# Substitutions in a minibinder against a MIP18 family-like domain-containing protein

The target is a MIP18 family-like domain-containing protein from Actinomycetota.

Target sequence: MSDQPVSVGKTKGFTLPRDVEVTVVPDGHRRVLTAGDRVTLQQALGANATVTTSDGAMARLSPADSVEFGFIDAALAPSANYSGPFSVDQVWEAATTVYDPEIPVDIVELGLVYRVDTEQLDSGGWRVEIDMSVTAPFCGMGDILRLDLRDAVAAIPDVESVEVNLVFDPPWDASRLSDVARLELGMM

Starting binder sequence: GIIEMFREAYEYMRNLVQDLADDEYYTLAILLVKRYIRYAKSQKRKNPDNPEARRLLEEQIEEMEEFFEEFKEMRREWRRRRRRRR

Structure prediction before any mutation:
């Protein structure tokens, strides 16, 4: 992973300039971190930065806070400029911008996107339906990833509705990993 | 109940991380072990008045911590073998 432009990994912590609402990993519940608290960047992939709090918890920042604090470059954030008319390829492209907060590959490379269906509406716009799975079905973080994917696809021009379903059958397993994910997750 | 739910979650994750380690996906296995430990610690905090649940979760955390150390060692040895072949 070549992340040099956003590398703050050599610096110590980051001091929060204001109160920040974050999502606790892997529970998925919301928590407010207080201005002046220090956090340490753990991952800055996709639209969200993941940090470790001073009390040892792991938390995910919103996209807006991740950009404001300089963890994610807004110019490198998921593109709002999809070229050409709507196509299912744009849905897959949007999905590649969604990352697990702890696993350093996107949900497509991880093999979590099981099905993408699209349907053109009478308005000329599009409805998108997606089945996605998770590696830990008992955690609340799966629903957060579902909402991330929904939001990423909703940003595609001419998409009027998006439904992302969490599915657990079949259970996810490593046979679904892409070659890129295999290199990142065990071999290197 | 909640005890059965914690047993099922652990059994699921334990089987998954062992399968991953058997297939040499050590980094992913390690990440998922750590994820379960965080989950279990959070569930202990959410269940202050259920000593049976808390005891079960602590046992699960201890076992997952052993897997964490085991998988790190296996990854170290795997990396040494691969490096020598290269």
């Amino acid at each position: 992973m070549s992340d040099q432009p956003v590398s703050v990994g050599k610096t110590k912590g980051f001091t929060l300039p204001r109160d920040v609402e974050v999502t606790v990993v892997p529970d998925g519940h919301r928590r407010v971190l207080t201005a002046g608290d220090r956090v340490t960047l753990q991952q800055a992939l996709g639209a969200n930065a993941t940090v470790t709090t001073s009390d040892g918890a792991m938390a995910r920042l919103s996209p807006a806070d991740s950009v404001e604090f300089g963890f994610i470059d807004a110019a490198l954030a998921p593109s709002a400029n999809y070229s050409g008319p709507f196509s299912v390829d744009q849905v897959w492209e949007a999905a590649t911008t969604v990352y697990d907060p702890e696993i350093p590959v996107d949900i497509v490379e991880l093999g979590l996107v099981y099905r993408v269906d699209t349907e053109q509406l009478d308005s000329g716009g599009w409805r998108v339906e997606i089945d996605m799975s998770v590696t830990a079905p008992f955690c609340g973080m799966g629903d957060i990833l579902r909402l991330d994917l929904r939001d990423a696809v909703a940003a595609i021009p001419d998409v009027e509705s998006v439904e992302v379903n969490l599915v657990f059958d079949p259970p996810w397993d490593a046979s679904r990993l892409s070659d890129v994910a295999r290199l990142e997750l065990g071999m290197m | 109940g909640i005890i059965e739910m914690f047993r099922e979650a652990y059994e699921y994750m334990r089987n998954l991380v062992q399968d991953l380690a058997d297939d040499e996906y050590y980094t992913l296995a390690i990440l998922l072990v750590k994820r379960y430990i965080r989950y279990a610690k959070s569930q202990k905090r959410k269940n202050p008045d259920n000593p049976e649940a808390r005891r079960l979760l602590e046992e699960q955390i201890e076992e997952m911590e052993e897997f964490f150390e085991e998988f790190k060692e296996m990854r170290r040895e795997w990396r040494r073998r691969r490096r020598r072949r290269r």

All structures and binding outcomes here are computed predictions, not measurements.

## 1. D23→E

The D23→E mutant seems to have a higher predicted affinity than the starting design, and it becomes the parent, the design on which further substitutions are made. In helix 1 of the binder, D23 has no lasting contact with the target, while the longer glutamate just reaches target A174. The charge is unchanged, and so faint a contact does not clearly explain the gain.

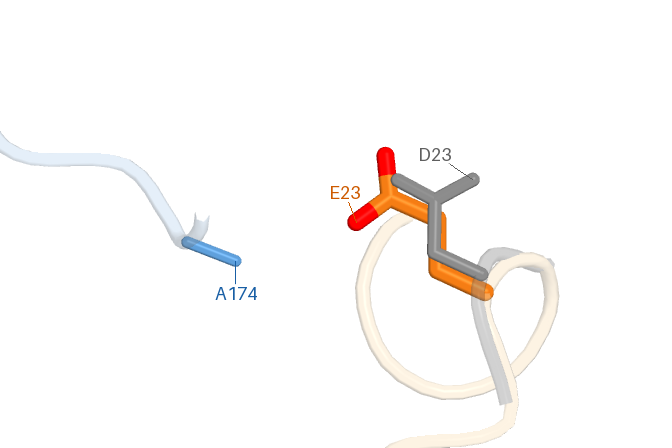
Binder D23→E beside target A174, with the old side chain in gray, the new one in orange and the target in blue. These views use one predicted model apiece and draw its polar contacts as dashes; the text goes by what most predictions agree on, which may be fewer bonds.

## 2. W78→Y

The predicted consequence of W78→Y is roughly preserved binding, so the parent stays. From helix 3, the binder's tryptophan lies across target G186, M187 and M188, whereas the smaller tyrosine covers only M187. The extra reach of the indole ring appears to be dispensable.

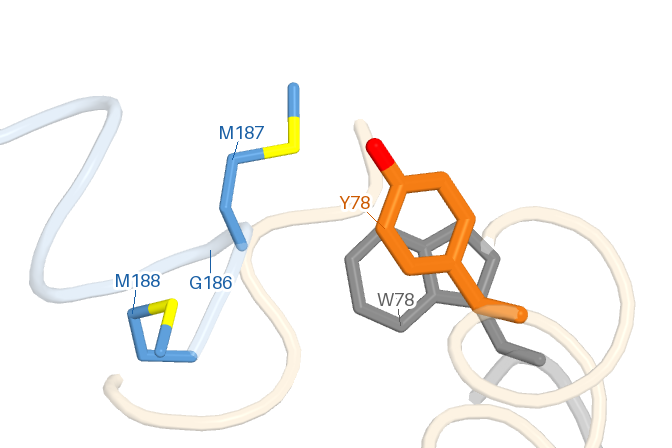
Binder W78→Y with target G186, M187 and M188.

## 3. Y25→L

Per the model, Y25→L probably leaves recognition of the target intact, and the parent is retained. In the loop between the binder's first two helices, Y25 rests against target A174, L177, R182 and M187 and hydrogen-bonds to R182. Leucine meets only target R182 and L185.

Binder T27 and L28 also lose their packing against target L185, as does binder L31 against target I103. Meanwhile, binder E23 forms a salt bridge with target R182, which may offset these losses.

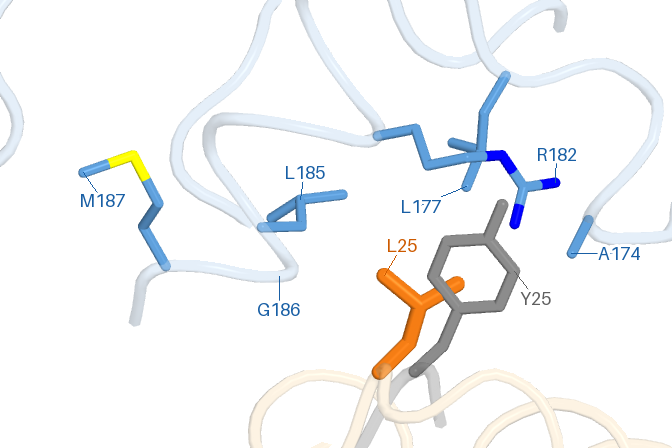
Binder Y25→L among target A174, L177, R182, L185 and M187.

## 4. L28→A + L32→G + R35→Y + R38→A

L28→A + L32→G + R35→Y + R38→A versus the parent, in predicted binding: a large advantage to the parent, which stays. All four positions lie in binder helix 2. In the parent, L28 nestles among target I103, W172 and L185, and L32 leans on target T135. Binder R35 forms salt bridges with target D100 and E102, and binder R38 pairs with the same E102 while resting on target M58.

The mutant cannot be placed reliably on the target. It plausibly suffers from losing both hydrophobic bulk and charge pairing, and glycine may loosen the helix, but no single substitution can be blamed.

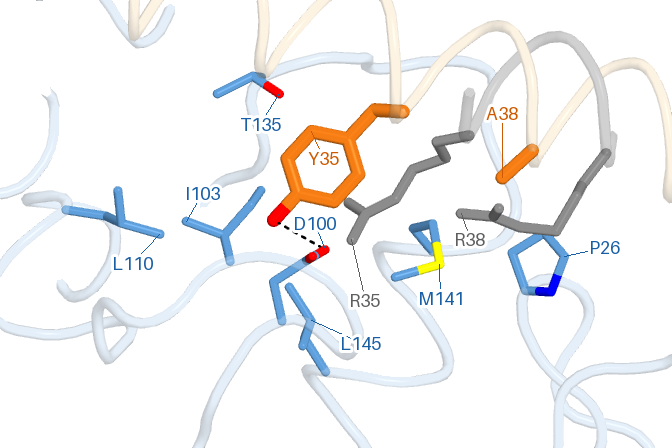
Binder R35→Y + R38→A, with target residues including P26, D100, I103 and T135.

## 5. S42→R

The modelled affinity of the S42→R mutant appears lower than the parent's, so serine is kept. Binder S42, in helix 2, hydrogen-bonds to target D27. Arginine makes a salt bridge there instead, but binder R35 loses its packing against target P26 and E102, and binder R38 comes off target M58. The long, positive side chain may disturb the nearby arginines at a cost greater than the new charge pair repays.

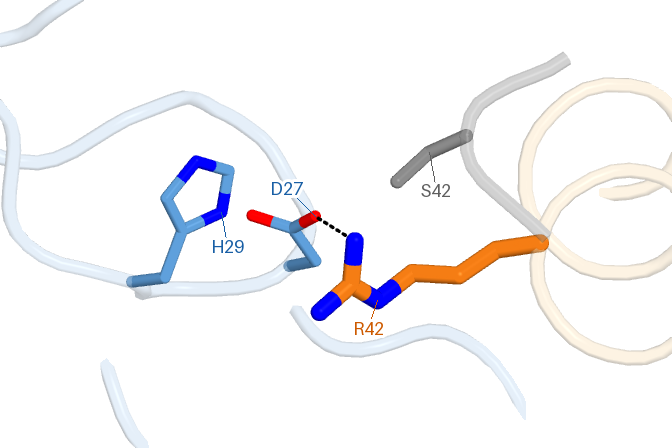
Binder S42→R with target D27 and H29.

## 6. M74→Q

The computed consequence of M74→Q is essentially unchanged binding, and the substitution is not adopted. Neither methionine nor the more polar glutamine keeps up a contact with the target from this site in binder helix 3, which fits the lack of effect.

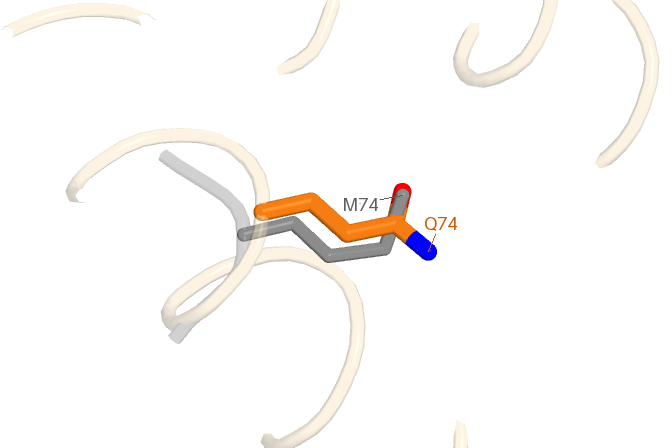
Binder M74→Q, with no target residue near enough to draw.

## 7. R14→K

According to the model, R14→K probably makes little difference to recognition, so the parent stands. The swap keeps the positive charge at this position in binder helix 1, and neither side chain engages the target steadily.

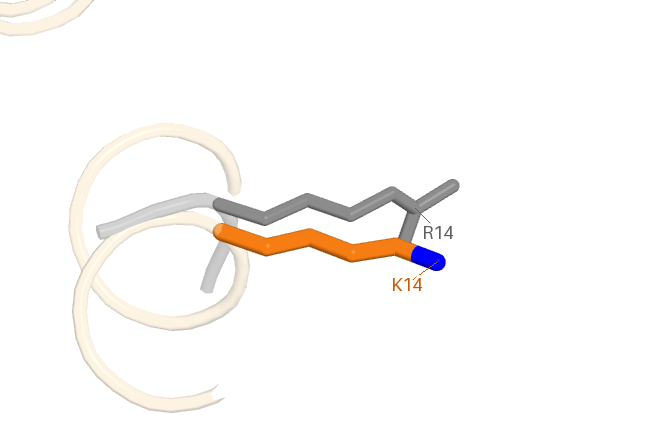
Binder R14→K, with no target residue in drawing range.

## 8. V17→I

V17→I against the parent is about a tie in predicted binding, and valine remains. Isoleucine adds a little bulk to a branched hydrophobic side chain in binder helix 1, but like valine it finds no lasting partner on the target.

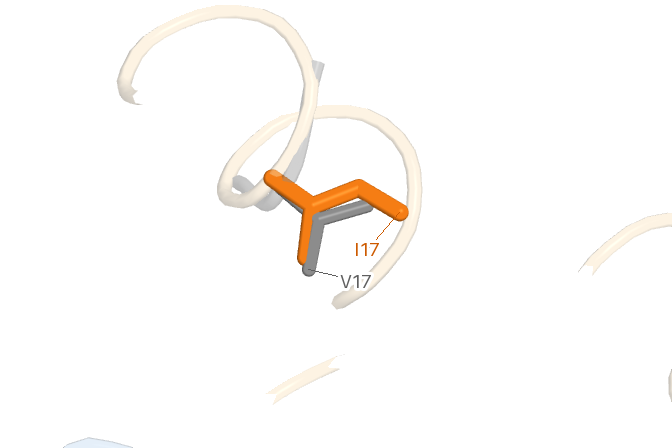
Binder V17→I, with no target residue close enough to show.

## 9. Y12→W + E24→R + Y25→K + L28→S

The Y12→W + E24→R + Y25→K + L28→S mutant seems to have far lower predicted affinity than the parent and is dropped. In the parent, Y12 of helix 1 lies against target P137, and E24 of the loop grazes target G186 and M187. Binder Y25 and L28 together cover a largely hydrophobic surface that includes target I103, W172, L177 and L185.

No dependable bound arrangement emerges, so the new contacts are unknown. Lysine and serine would be poor matches for that surface, although their effects cannot be separated from those of the larger ring at position 12 or the charge reversal at 24.

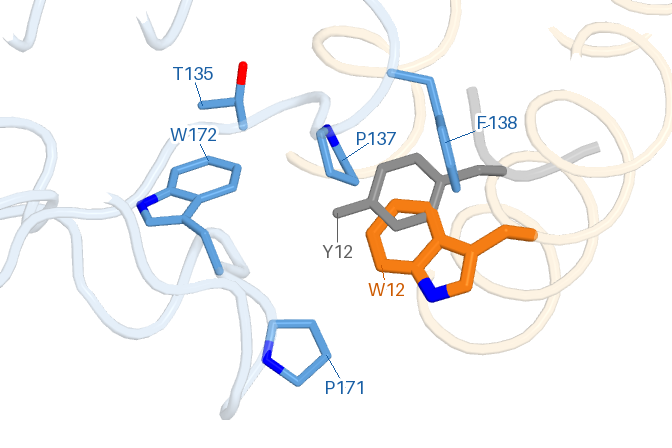
Binder Y12→W with target T135, P137, F138, P171 and W172.

## 10. S42→E

The expected consequence of S42→E is preserved binding, with no change of parent. Where the binder's serine hydrogen-bonds to target D27, glutamate presses a like charge against it. However, it also touches and hydrogen-bonds to target H29, and binder Q43 picks up a hydrogen bond to target D27.

These additions may balance the repulsion. Charge alone would suggest arginine for this position, yet arginine falls behind the parent and glutamate does not.

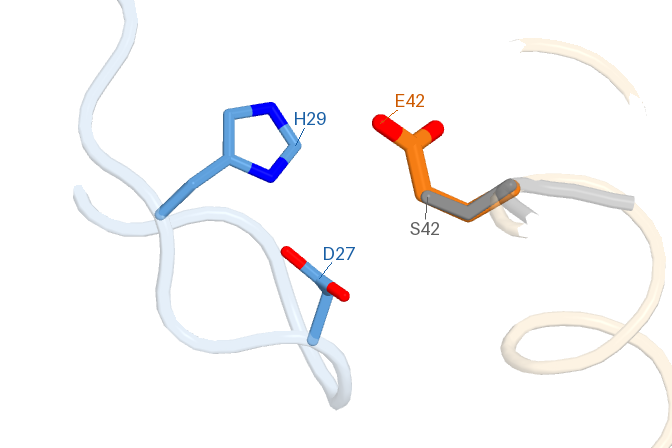
Binder S42→E with target D27 and H29.

## 11. T27→D

Per the model, T27→D probably impairs recognition of the target, so threonine stays. At the start of helix 2, binder T27 sits against target L185. Aspartate only brushes that leucine, and neighboring binder L28 stops packing against it too, although binder L31 gains contact with target E102. A carboxylate likely suits this hydrophobic spot less well than threonine, which is uncharged and carries a methyl group.

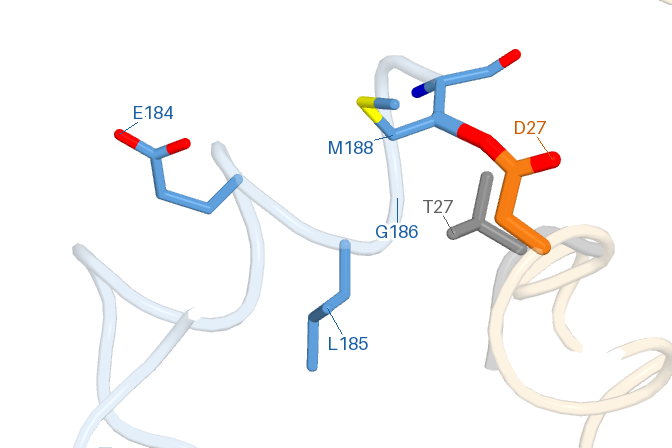
Binder T27→D with target E184, L185, G186 and M188.

## 12. K46→E

K46→E versus the parent comes out about even in computed binding, and lysine is kept. In this parent, K46 of helix 2 only skims target D27 and H29, and glutamate holds no contact with the target. Tolerance of a charge reversal suggests that this edge of the interface contributes little.

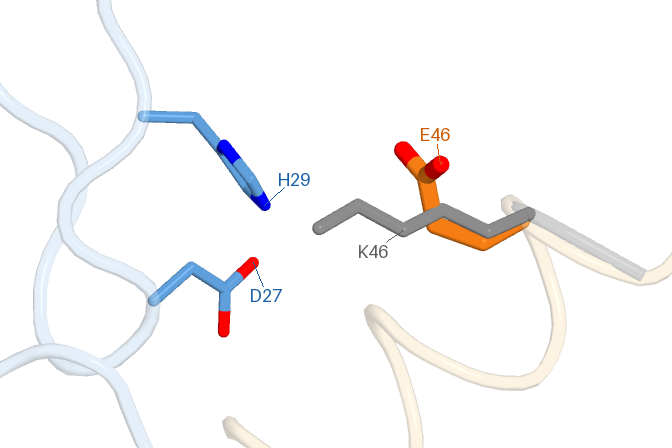
Binder K46→E with target D27 and H29.

## 13. E24→N + Y25→L + T27→S + R82→L

The predicted affinity of the E24→N + Y25→L + T27→S + R82→L mutant appears much the same as that of the parent, which is retained. Binder position 24 stays marginal, and L25 again trades the broad footprint of tyrosine for target R182 and L185. Binder S27 shifts from target L185 to M188, hydrogen-bonding to its backbone, while L82 in helix 3 gives up the arginine's contact with that methionine.

Elsewhere, binder E23 pairs with target R182, binder Y12 hydrogen-bonds to the backbone of target W172, and binder L31 meets target E102. Binder L28 and W78 lose their packing against target L185 and M187, respectively. The gains and losses may roughly cancel.

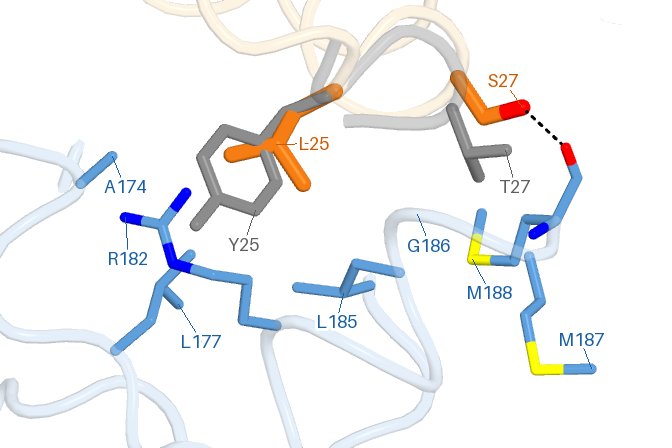
Binder Y25→L + T27→S, with target residues including L177, R182, L185 and M188.

## 14. L20→D + E23→K + Y25→F + R38→N

The predicted consequence of L20→D + E23→K + Y25→F + R38→N is greatly weakened binding, and the mutant is discarded. In the parent, L20 and E23 lightly touch target A174, Y25 hydrogen-bonds to target R182, and R38 engages target M58 and E102.

The mutant's placement is too uncertain to read contacts from. Aspartate puts a charge at a hydrophobic position, lysine could repel target R182, phenylalanine lacks the tyrosine hydroxyl, and asparagine cannot form a salt bridge with target E102. Any of these may contribute.

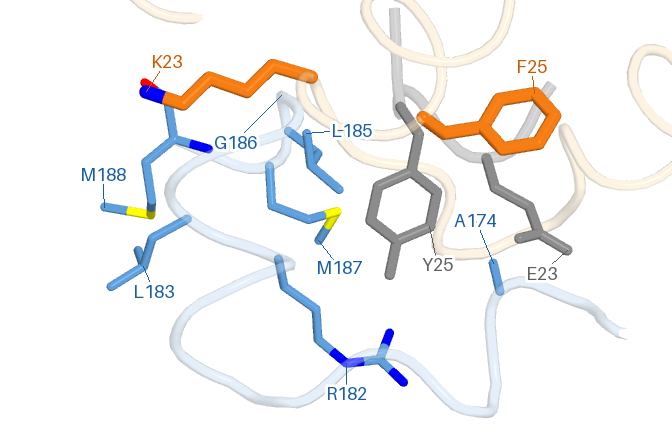
Binder Y25→F + E23→K, laid onto the parent's pose, with target residues including A174, R182, L185 and M187.

## 15. A9→N + Y25→L + E63→M + R79→L

In the model, A9→N + Y25→L + E63→M + R79→L probably enhances recognition of the target, and this mutant becomes the parent. In helix 1, binder N9 lies against target F138, as alanine does before the change. Binder L25 keeps the tyrosine's packing against target L177 and R182 but not A174 or M187, and binder E23 gains a salt bridge with target R182. In binder helix 3, position 63 remains out of steady contact, while L79 newly grazes target M187.

The salt bridge also appears in mutants 3 and 13, which only match their parent, so it is unlikely to be the whole explanation. Here it comes without the loss of packing between binder L28 and target L185, which may matter. The gain belongs to the four substitutions as a set.

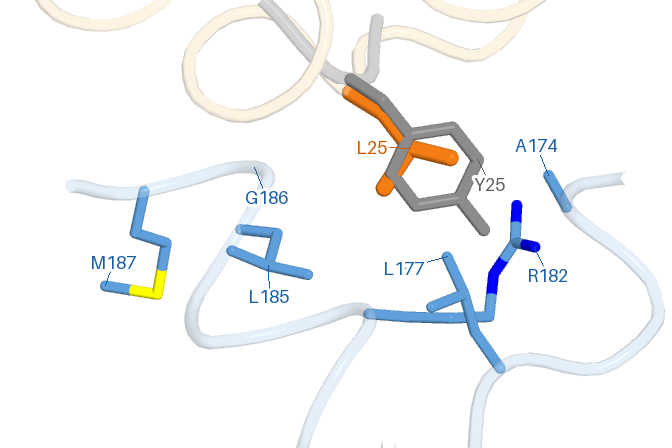
Binder Y25→L with target A174, L177, R182, L185, G186 and M187.

## 16. N9→L + Y12→E + T27→G + Y39→L

N9→L + Y12→E + T27→G + Y39→L versus the new parent: the advantage in predicted binding goes to the parent, which stays. Binder position 9 moves from target F138 to P137, while E12 keeps only a trace of the tyrosine's contact with that proline. Binder G27 makes backbone hydrogen bonds to target L185 and G186 but has no side chain to set against L185 and M188. In helix 2, binder L39 retains target F138 and exchanges C139 for P26.

Binder L16 also shifts from target W172 to A136, and binder L32 and R35 let go of target T135. New contacts from binder L25 and L31 to target L185 and E102, respectively, apparently do not compensate. Thinner coverage of the target's T135–C139 loop is a plausible cause, though no substitution is isolated.

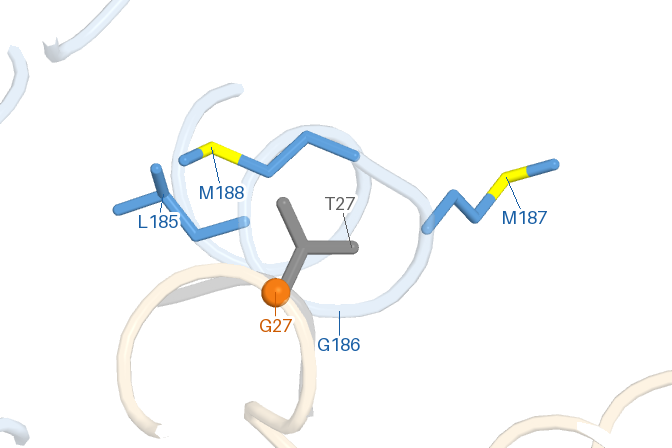
Binder T27→G with target L185, G186, M187 and M188.

## 17. E23→D + T27→S + L31→F + E58→Q

The E23→D + T27→S + L31→F + E58→Q mutant seems about level with the parent in modelled affinity and is not carried forward. Binder D23 maintains the salt bridge to target R182. Binder S27 hydrogen-bonds to the backbone of target L185 and M188 but lacks the packing of threonine. In helix 2, binder F31 extends beyond the leucine's contact with target I103 to reach P104, L185 and M188. Binder position 58, in helix 3, has no steady partner either way.

Binder L28 gains contact with target L177 and loses its backbone hydrogen bond to target L185. The wider reach of phenylalanine may simply offset what positions 27 and 28 give up.

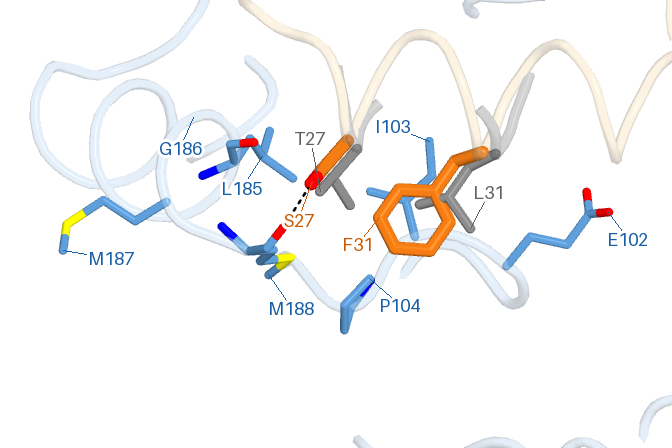
Binder L31→F + T27→S, with target residues including I103, P104, L185 and M188.

## Final design

The best design is mutant 15, which carries A9→N + D23→E + Y25→L + E63→M + R79→L relative to the start. It is predicted to bind far better than the starting design, and its interface is modelled with confidence.

Final binder sequence: GIIEMFRENYEYMRNLVQDLADEELYTLAILLVKRYIRYAKSQKRKNPDNPEARRLLEEQIEMMEEFFEEFKEMRREWLRRRRRRR

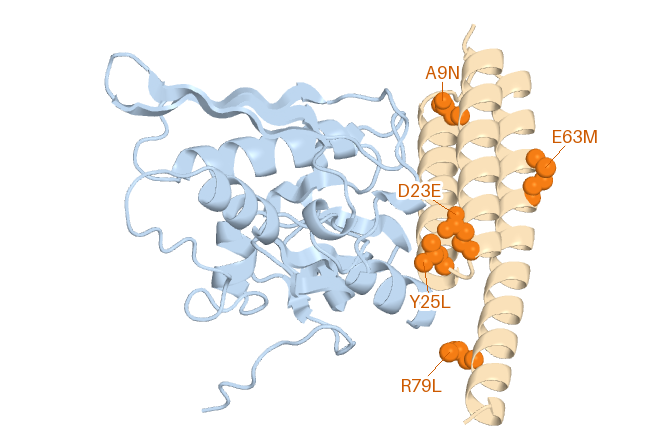
The whole final complex, with the target in pale blue, the binder in pale orange and the side chains that differ from the start as orange spheres.

## What the target wants from a binder

The predictions favor a binder whose helix 2 combines hydrophobic and positive side chains. Binder L28, L31 and L32 between them cover target I103, T135 and L185, while binder R35 and R38 complement the acidic patch of target D100 and E102. The target's P137–C139 stretch is met by the aromatic rings of binder Y12, Y36 and Y39, along with N9 and M13. Support for these positions comes from modelled contacts and combined substitutions, so their individual importance is uncertain.

Around the binder's loop, the predictions favor an acidic residue at 23 near target R182, and leucine or tyrosine at 25. Position 27 suits a small hydroxyl-bearing residue beside target L185 and M188: threonine, or serine in the combinations tried. There is more latitude at binder positions 14, 17, 46 and 74, and tyrosine can stand in for W78.

The single substitutions they disfavor are aspartate at binder position 27 and arginine at 42. They also argue against combinations that strip out binder L28, the arginines at 35 and 38, or the tyrosines at 12 and 39. A new contact is best judged together with what its neighbors lose, since an added salt bridge can come with lower predicted affinity.